# A minibinder against a Fusobacterium ImmA/IrrE family metallo-endopeptidase

Target sequence: MGRFGIRKIIDELIDKYKTNVPSELAEYLGIEIKETYSIEDIACIFKVFDTTTILLNKNFDLSGTVRELAIAHELGHEQIGHTLENPQFIKYMRMETKQESEADYFAVYLMLHKENNQEQQRYVNSIEFENEMEYYLNKLRELRKRGEKWIN

Starting binder, 66 residues: SKAKEILLEELYYKLGKVYKETEKELKDNPGILSPEEEKEIIKEKGEEAQEITDEYEKKVKEVEAQ

Predicted starting complex, target first:
Amino acid sequence: MGRFGIRKIIDELIDKYKTNVPSELAEYLGIEIKETYSIEDIACIFKVFDTTTILLNKNFDLSGTVRELAIAHELGHEQIGHTLENPQFIKYMRMETKQESEADYFAVYLMLHKENNQEQQRYVNSIEFENEMEYYLNKLRELRKRGEKWIN
Amino acid sequence: SKAKEILLEELYYKLGKVYKETEKELKDNPGILSPEEEKEIIKEKGEEAQEITDEYEKKVKEVEAQ
């Protein structure tokens, strides 16, 4: 899926639910958010019984914007469909770099989204959007390179 | 319930291990595996994860029925 397709998914989510807050979107979508010490990554998403669950790793003490960014990244995996062949595994391992890049783009676009579609359309066509998108995408890539598990 | 929470934590741990094993298996063979071989590994690991989930679903339902 290309970046244009990812933007369309998010534009439609925000139009439908009237929020860009990842934890609120998860609630509307019937996705549970739970915290656990039992996983190694900073976050992951699984289908647990009949419910999709985002797990946040308590060892990383996630709060505020970082917590919402982690939720947004996992939500990106679910919305883009990185789980189509096996709902128990959210990542498609042979395309890990591409899938992680798509989930990062989803998260940044979602969190930067303006309150209404007209504002958003002006924003996505602006140099400000290009600069902010690349800034935050690069920041996520740098954190991942340092061995810190910012977002899976 | 506390019993349910303990079972869910065990489930999360086991599913997380299957995920890490899958990641290692795919990353340790870069460019060696065909797309079909990768799909087969993912399928087998997905079946393993489903078996674990089914086992724990049964256990949780037993605890909830008490």

The target site combines strands (Thr36, Phe46, Val48, Leu55), loops (Ser38 to Asp41, Phe49, Asp50) and a helix around Met93. The binder meets it with two helices. All structures and effects here come from computation, not experiment. Each mutant is built from, and compared with, the best design so far, called the baseline. Mutations always belong to the binder.

## The strands and their flanking loops

Does E9H confer improved predicted recognition of the target?

Result: No, recognition worsens greatly. Binder Glu9, on helix 1, hydrogen-bonds to target Thr36 and Ser38, whereas the histidine mutant cannot be placed reliably. A carboxylate probably suits these two hydroxyl-bearing residues better than an imidazole ring does.

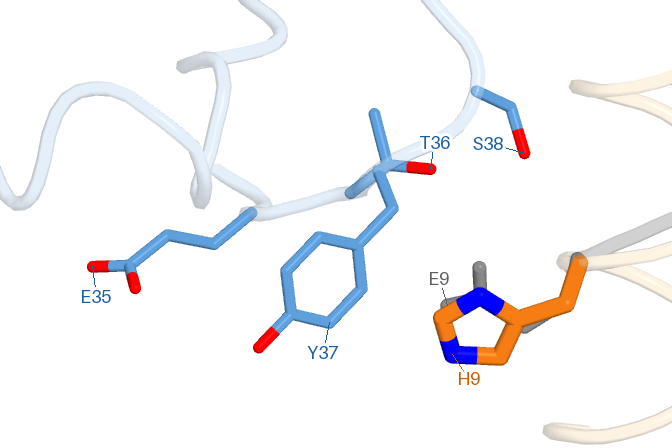
E9H beside target Glu35 to Ser38, with the old side chain gray, the new one orange and target residues blue. Here and below, any dashes link polar atoms that lie close in one sampled model; the text goes by what most predictions agree on, which may be fewer bonds.

Would you expect Y19F with Y56D to help this binder engage the target?

Result: No, the pair should hinder engagement. Binder Tyr19 rests against target Lys91, and binder Tyr56 grazes target Phe49. Removing one hydroxyl and trading the other ring for an acid leaves the binding mode uncertain, so neither mutation can be singled out.

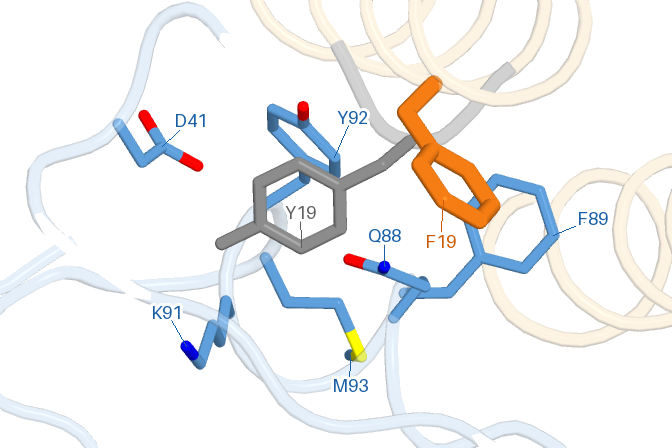
Y19F near target Asp41, Phe89, Lys91, Tyr92 and Met93.

Consider E57R with V60K. Do they raise, lower or preserve predicted binding?

Result: They lower it sharply. Both original helix 2 residues lie against target Phe49, and the mutant has no dependable placement. Arginine might seem a good partner for target Asp50, but two long, positive side chains may make a poor seat for the neighboring ring.

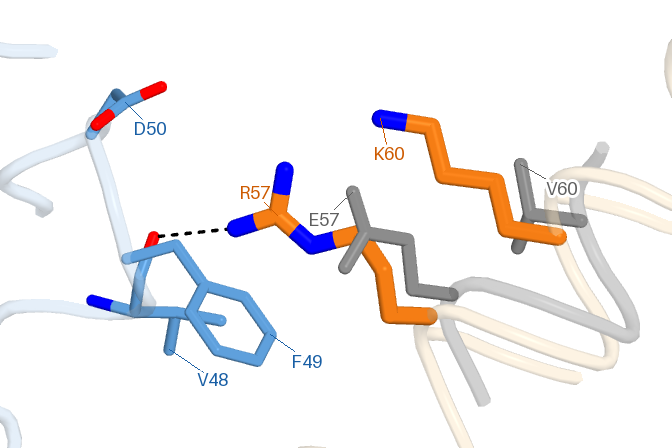
E57R and V60K beside target Val48, Phe49 and Asp50.

## The acidic loop

Is G16Y with Y19L predicted to be harmful or helpful?

Result: Helpful, apparently, and this mutant becomes the baseline. Binder Gly16 only skims target Phe46. Tyrosine reaches target Ile39, Glu40 and Asp41, hydrogen-bonding to the backbone of both acids and to the Asp41 side chain. Binder Leu19 contacts target Phe46 in place of Lys91. Either the loop contacts or this hydrophobic pairing could supply the gain.

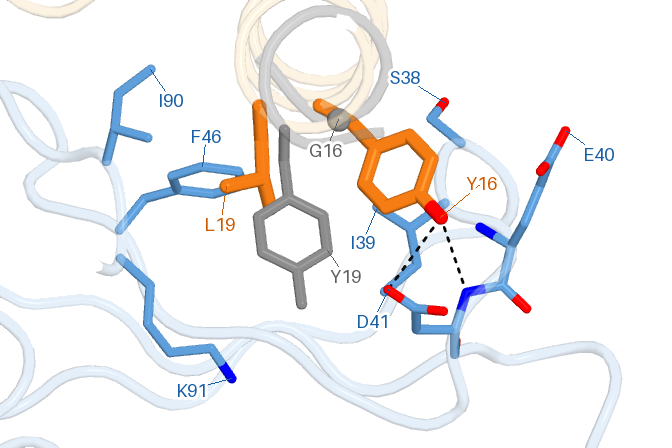
G16Y and Y19L with target Ile39, Glu40, Asp41, Phe46 and Lys91.

Does Y16D with E23Q confer improved recognition in the model?

Result: Yes, recognition improves, and both join Leu19 in the baseline. Binder Asp16 keeps contact with target Ile39 and the bond to the Glu40 backbone, despite the adjacent negative charge. Binder Gln23 retains target Met93 and adds Met95. Binder Leu19 also gains target Met93, and binder Lys20 gains target Glu40. Shedding an acid near target Glu96 may contribute, although the mutations are not separated.

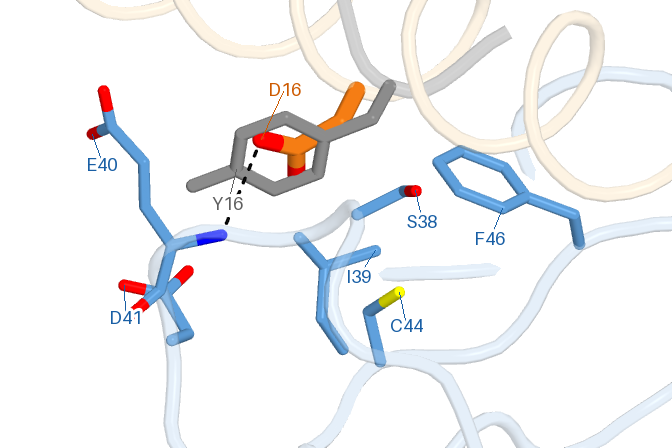
Y16D beside target Ser38, Ile39, Glu40 and Asp41.

## Around target Phe49 and the target helix

Would you expect E57Y to help engagement?

Result: No, it should hinder it. Tyrosine removes a like-charge pairing with target Asp50 and touches target Val48 as well as Phe49. However, binder Leu8 and Leu11 lose target Phe49, and binder Tyr12 loses target Val48. The bulky ring seems to gain its contact at the expense of helix 1.

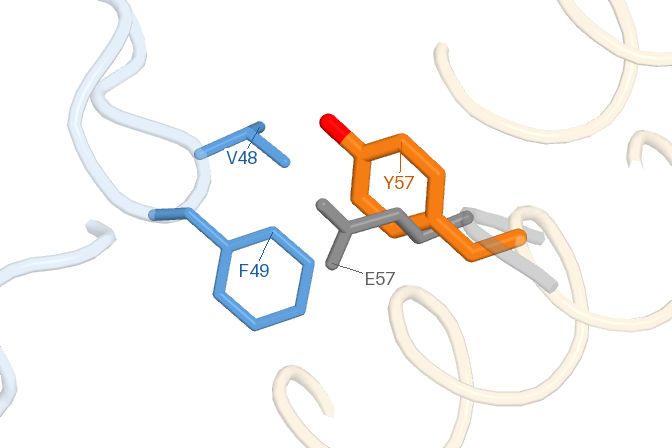
E57Y next to target Val48 and Phe49.

Consider L11Y with I42A. Do they raise, lower or preserve computed binding?

Result: They lower it. Binder Leu11 sits against target Phe49, while tyrosine merely brushes target Val48. On helix 2, Ile42 meets target Met93, while alanine makes only glancing contacts nearby. Two hydrophobic contacts disappear, and either loss could matter.

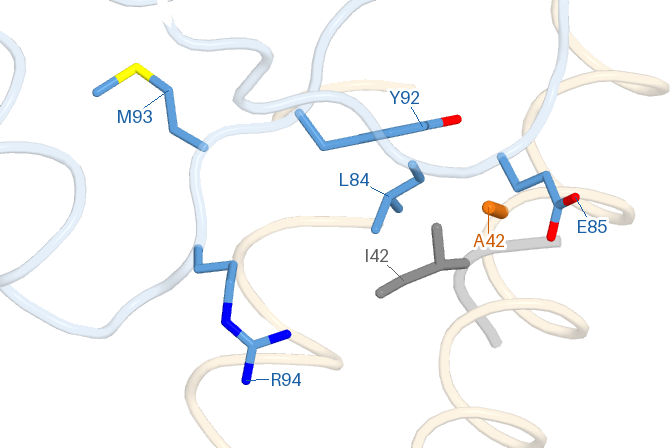
I42A among target Leu84, Glu85, Tyr92, Met93 and Arg94.

Is E57V harmful or helpful in the prediction?

Result: Very harmful, apparently. Valine keeps target Phe49 and removes the charge near Asp50, but binder Leu11 and Thr53 lose that ring, and binder Tyr12 loses target Val48. A β-branched residue, less suited to a helix than glutamate, may disturb the surrounding fit.

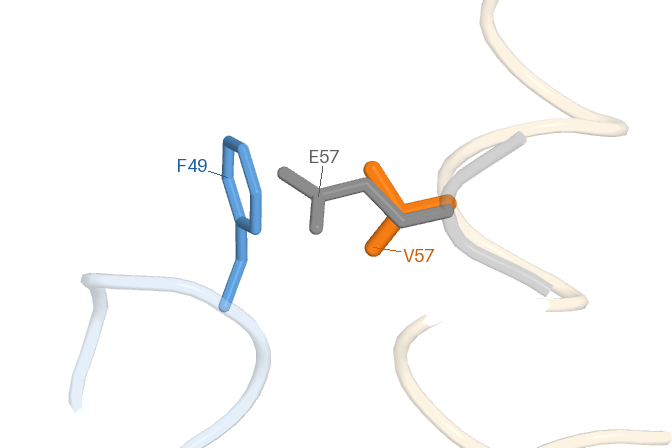
E57V beside target Phe49.

## Along both binder helices

Does D16N with G46W confer improved predicted recognition?

Result: No, recognition worsens. Binder Asn16 keeps aspartate's loop contacts and replaces the repulsion from target Glu40 with a hydrogen bond. Binder Trp46 leans on target Asn86 and Pro87, where glycine makes little contact. Yet binder Tyr12 and Leu19 lose target Val48 and Phe46, respectively, which may outweigh the local gains.

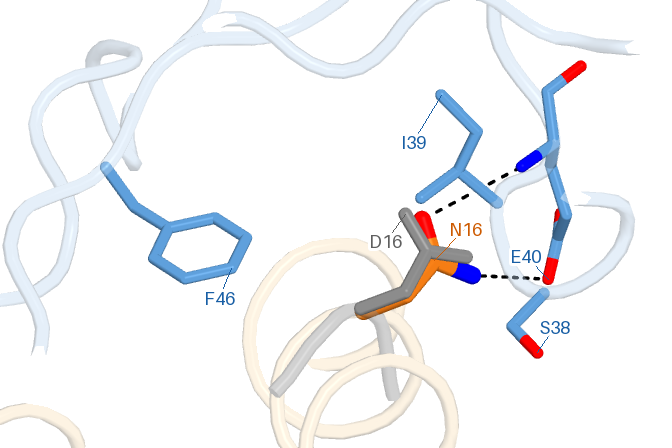
D16N with target Ser38, Ile39, Glu40 and Phe46.

Would you expect L8K with Y12Q to help the binder engage?

Result: No, they should hinder it severely. Binder Leu8 contacts target Phe49, and binder Tyr12 covers target Thr36, Val48 and Leu55. With polar replacements, no trustworthy arrangement emerges, plausibly because this largely nonpolar surface loses its partners.

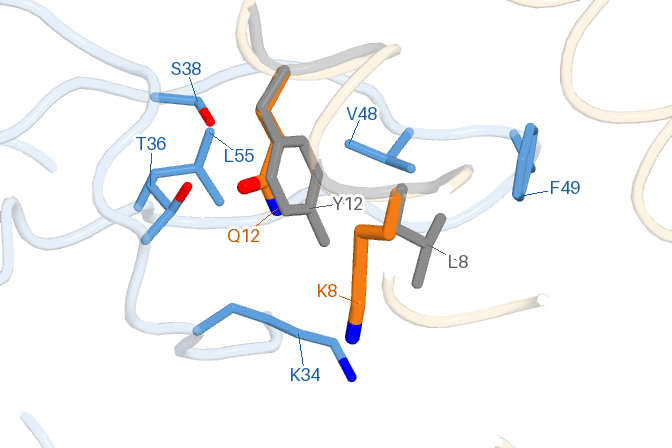
L8K and Y12Q laid onto the earlier design's pose, near target Thr36, Val48, Phe49 and Leu55.

Consider E38Q. Does it raise, lower or preserve modelled binding?

Result: It roughly preserves it, and the baseline keeps Glu38. That helix 2 residue forms a salt bridge with target Arg94, whereas glutamine finds no lasting partner. Binder Lys45 gains target Phe89 as binder Leu19 and Gln23 lose target Met93. The bridge seems dispensable, or its loss is offset.

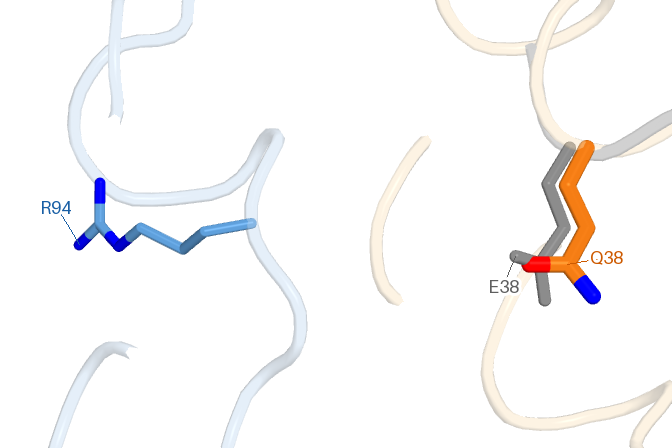
E38Q beside target Arg94.

Is E9A with E57D expected to be harmful or helpful?

Result: Strongly harmful, apparently. Alanine cannot make binder Glu9's side-chain bonds to target Thr36 and Ser38, and aspartate shortens the side chain lying on target Phe49. The complex becomes uncertain, and the share of each mutation is unknown.

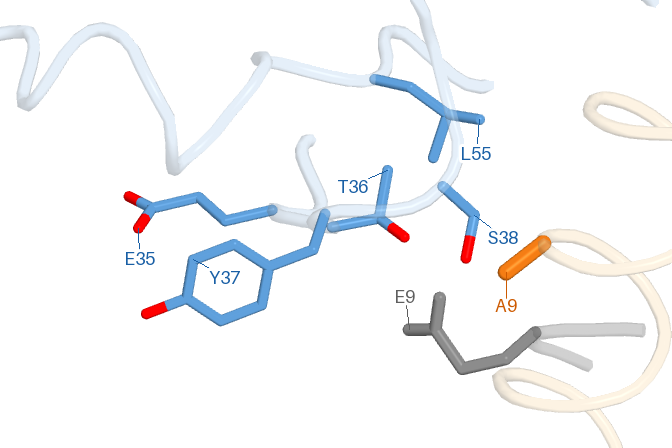
E9A near target Thr36, Tyr37, Ser38 and Leu55.

Does K20Y with Q50N confer improved computed recognition?

Result: No, recognition worsens. Binder Lys20 lies along target Glu40 and forms a salt bridge with Asp41, but tyrosine holds neither. Binder position 50 only grazes the target around Gln88 with either amide. Losing the positive charge is the likelier cause, though it is not tested alone.

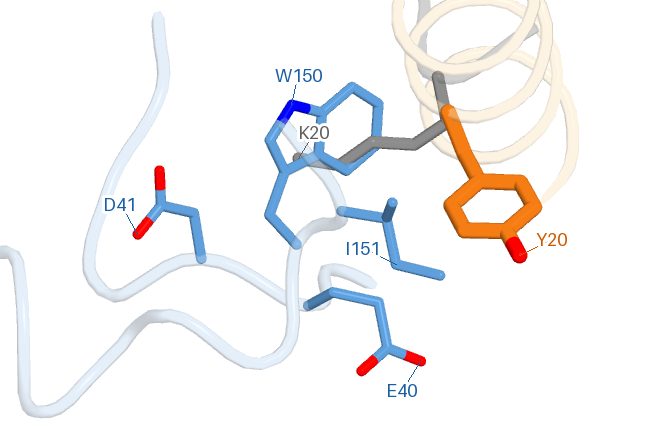
K20Y with target Glu40, Asp41, Trp150 and Ile151.

## The face of helix 1

Would you expect D16K with L19V to help engagement?

Result: No, they should hinder it greatly. Binder Lys16 forms salt bridges with target Glu40 and Asp41 but lacks aspartate's backbone bond. Binder Val19 meets target Phe89 and Tyr92 instead of Phe46 and Met93. The whole binder shifts, taking its Leu8 and Leu11 off target Phe49. Matching charges apparently cannot make up for the displaced packing.

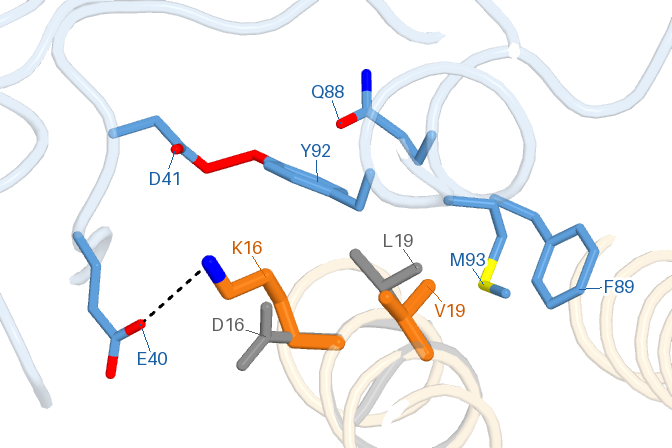
D16K and L19V, with the old binder laid onto the new pose, near target Glu40, Asp41, Phe89 and Tyr92.

Consider Y12Q alone. Does it raise, lower or preserve predicted binding?

Result: It lowers it steeply. Without the ring spanning target Thr36, Val48 and Leu55, the binder has no reliable position, so glutamine probably offers too little nonpolar surface. This mutation could account for the earlier loss with L8K, whose own effect stays unknown.

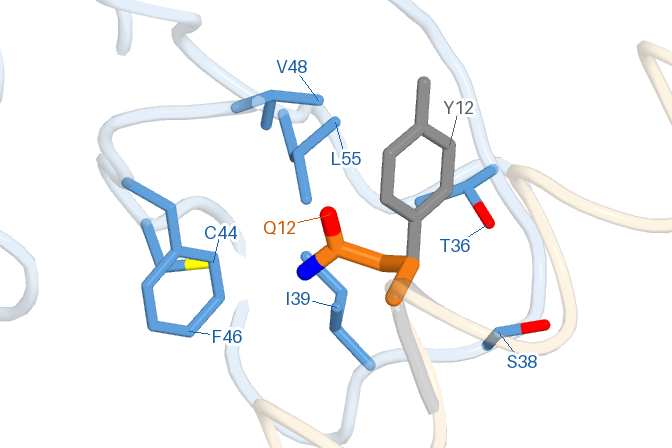
Y12Q laid onto the earlier design's pose, near target Thr36, Phe46, Val48 and Leu55.

Is L15F harmful or helpful in the model?

Result: Harmful, apparently. Phenylalanine keeps leucine's contact with target Phe46 and adds Gln88 and Phe89. Its neighbors rearrange: binder Leu11 moves from target Phe49 to Val48, binder Tyr12 trades target Val48 for Phe46, and the backbone of binder Glu9 loses its bond to target Ser38. The larger ring may nudge helix 1 out of place.

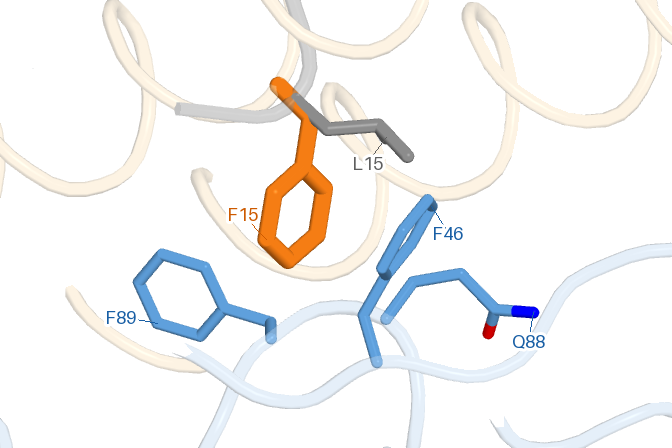
L15F among target Phe46, Gln88 and Phe89.

Does E9V with E47K confer improved predicted recognition?

Result: No, recognition worsens greatly. Valine cannot reproduce binder Glu9's side-chain bonds to target Thr36 and Ser38, and the placement becomes doubtful. Binder Glu47 has no consistent target partner, so suspicion falls on position 9, in line with E9H.

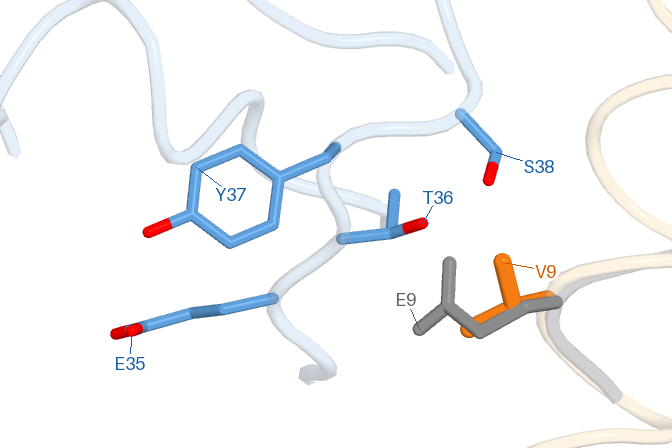
E9V laid onto the earlier design's pose, beside target Glu35 to Ser38.

## The face of helix 2

Would you expect Y56M to help this binder engage the target?

Result: No, predicted engagement seems unaffected, and the baseline keeps Tyr56. Both side chains only skim target Phe49, suggesting that the ring contributes little. Binder Gln50 gains a hydrogen bond to target Gln88, while binder Gln23 loses target Met93.

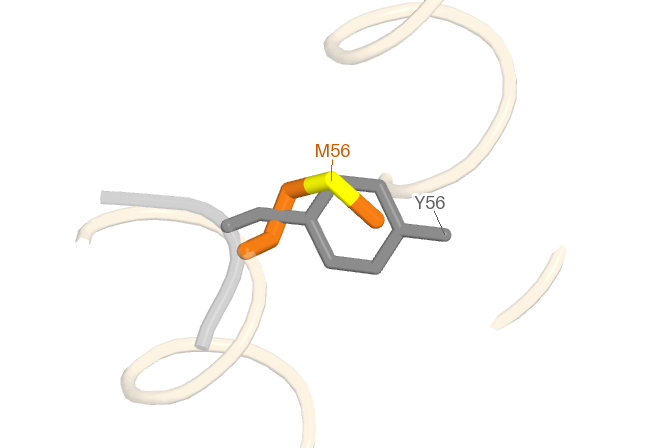
Y56M, with no target residue close enough to be drawn.

Consider T53N. Does it raise, lower or preserve computed binding?

Result: It raises it, and the mutation is kept. Binder Thr53 touches target Phe49 and hydrogen-bonds to target Gln88. Asparagine contacts both target Val48 and Phe49 and bonds to the Phe49 backbone instead. Its longer reach probably secures helix 2 to this loop, even though binder Leu19 loses target Met93.

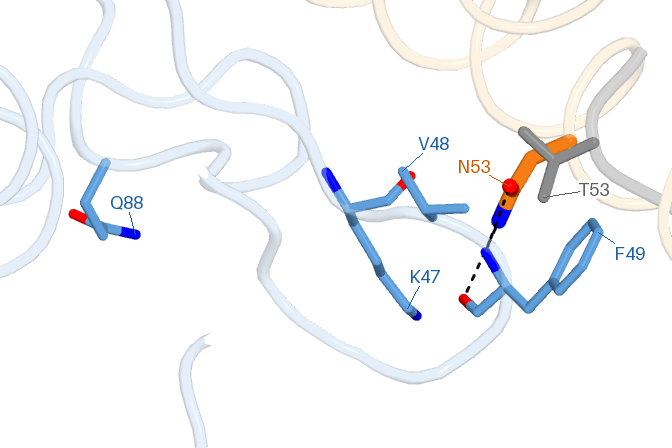
T53N with target Lys47, Val48, Phe49 and Gln88.

## The whole interface

The best design carries G16D, Y19L, E23Q and T53N. It is predicted to bind far better than the start, and its interface is modelled with confidence.

Final sequence: SKAKEILLEELYYKLDKVLKETQKELKDNPGILSPEEEKEIIKEKGEEAQEINDEYEKKVKEVEAQ

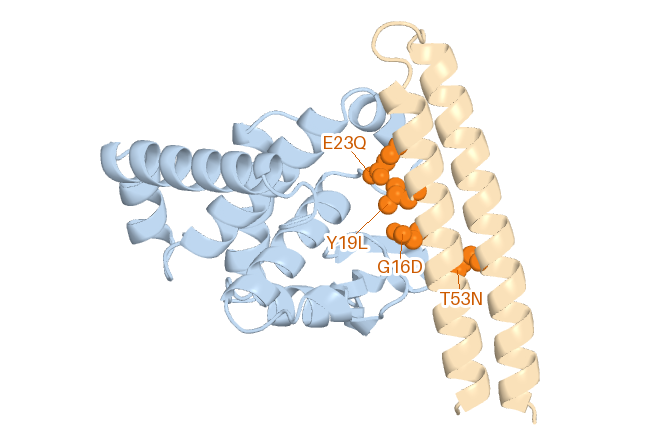
The final complex, with the target pale blue, the binder pale orange and side chains that differ from the start as orange spheres.

On the target strands, the predictions favor binder Glu9 as a hydrogen-bond partner for target Thr36 and Ser38, and the ring of binder Tyr12 over target Val48 and Leu55. Leucines at binder positions 15 and 19 suit target Phe46. Target Phe49 is best surrounded by binder Leu8, Leu11, Glu57 and Val60, with Asn53 bonding to the target backbone.

At the acidic loop, the favored design reaches the target backbone with Asp16 and supplies a positive charge with Lys20, while its neutral Gln23 bonds to target Glu96 on the helix. Support for these three, and for binder positions 8, 11, 19 and 60, comes from contacts and paired mutations only.

The predictions argue against replacing binder Glu9 or Tyr12, enlarging Leu15, or changing Asp16 or Glu57 merely because a target acid lies nearby. A new contact tends not to pay when it pulls helix 1 away from target Val48 and Phe49.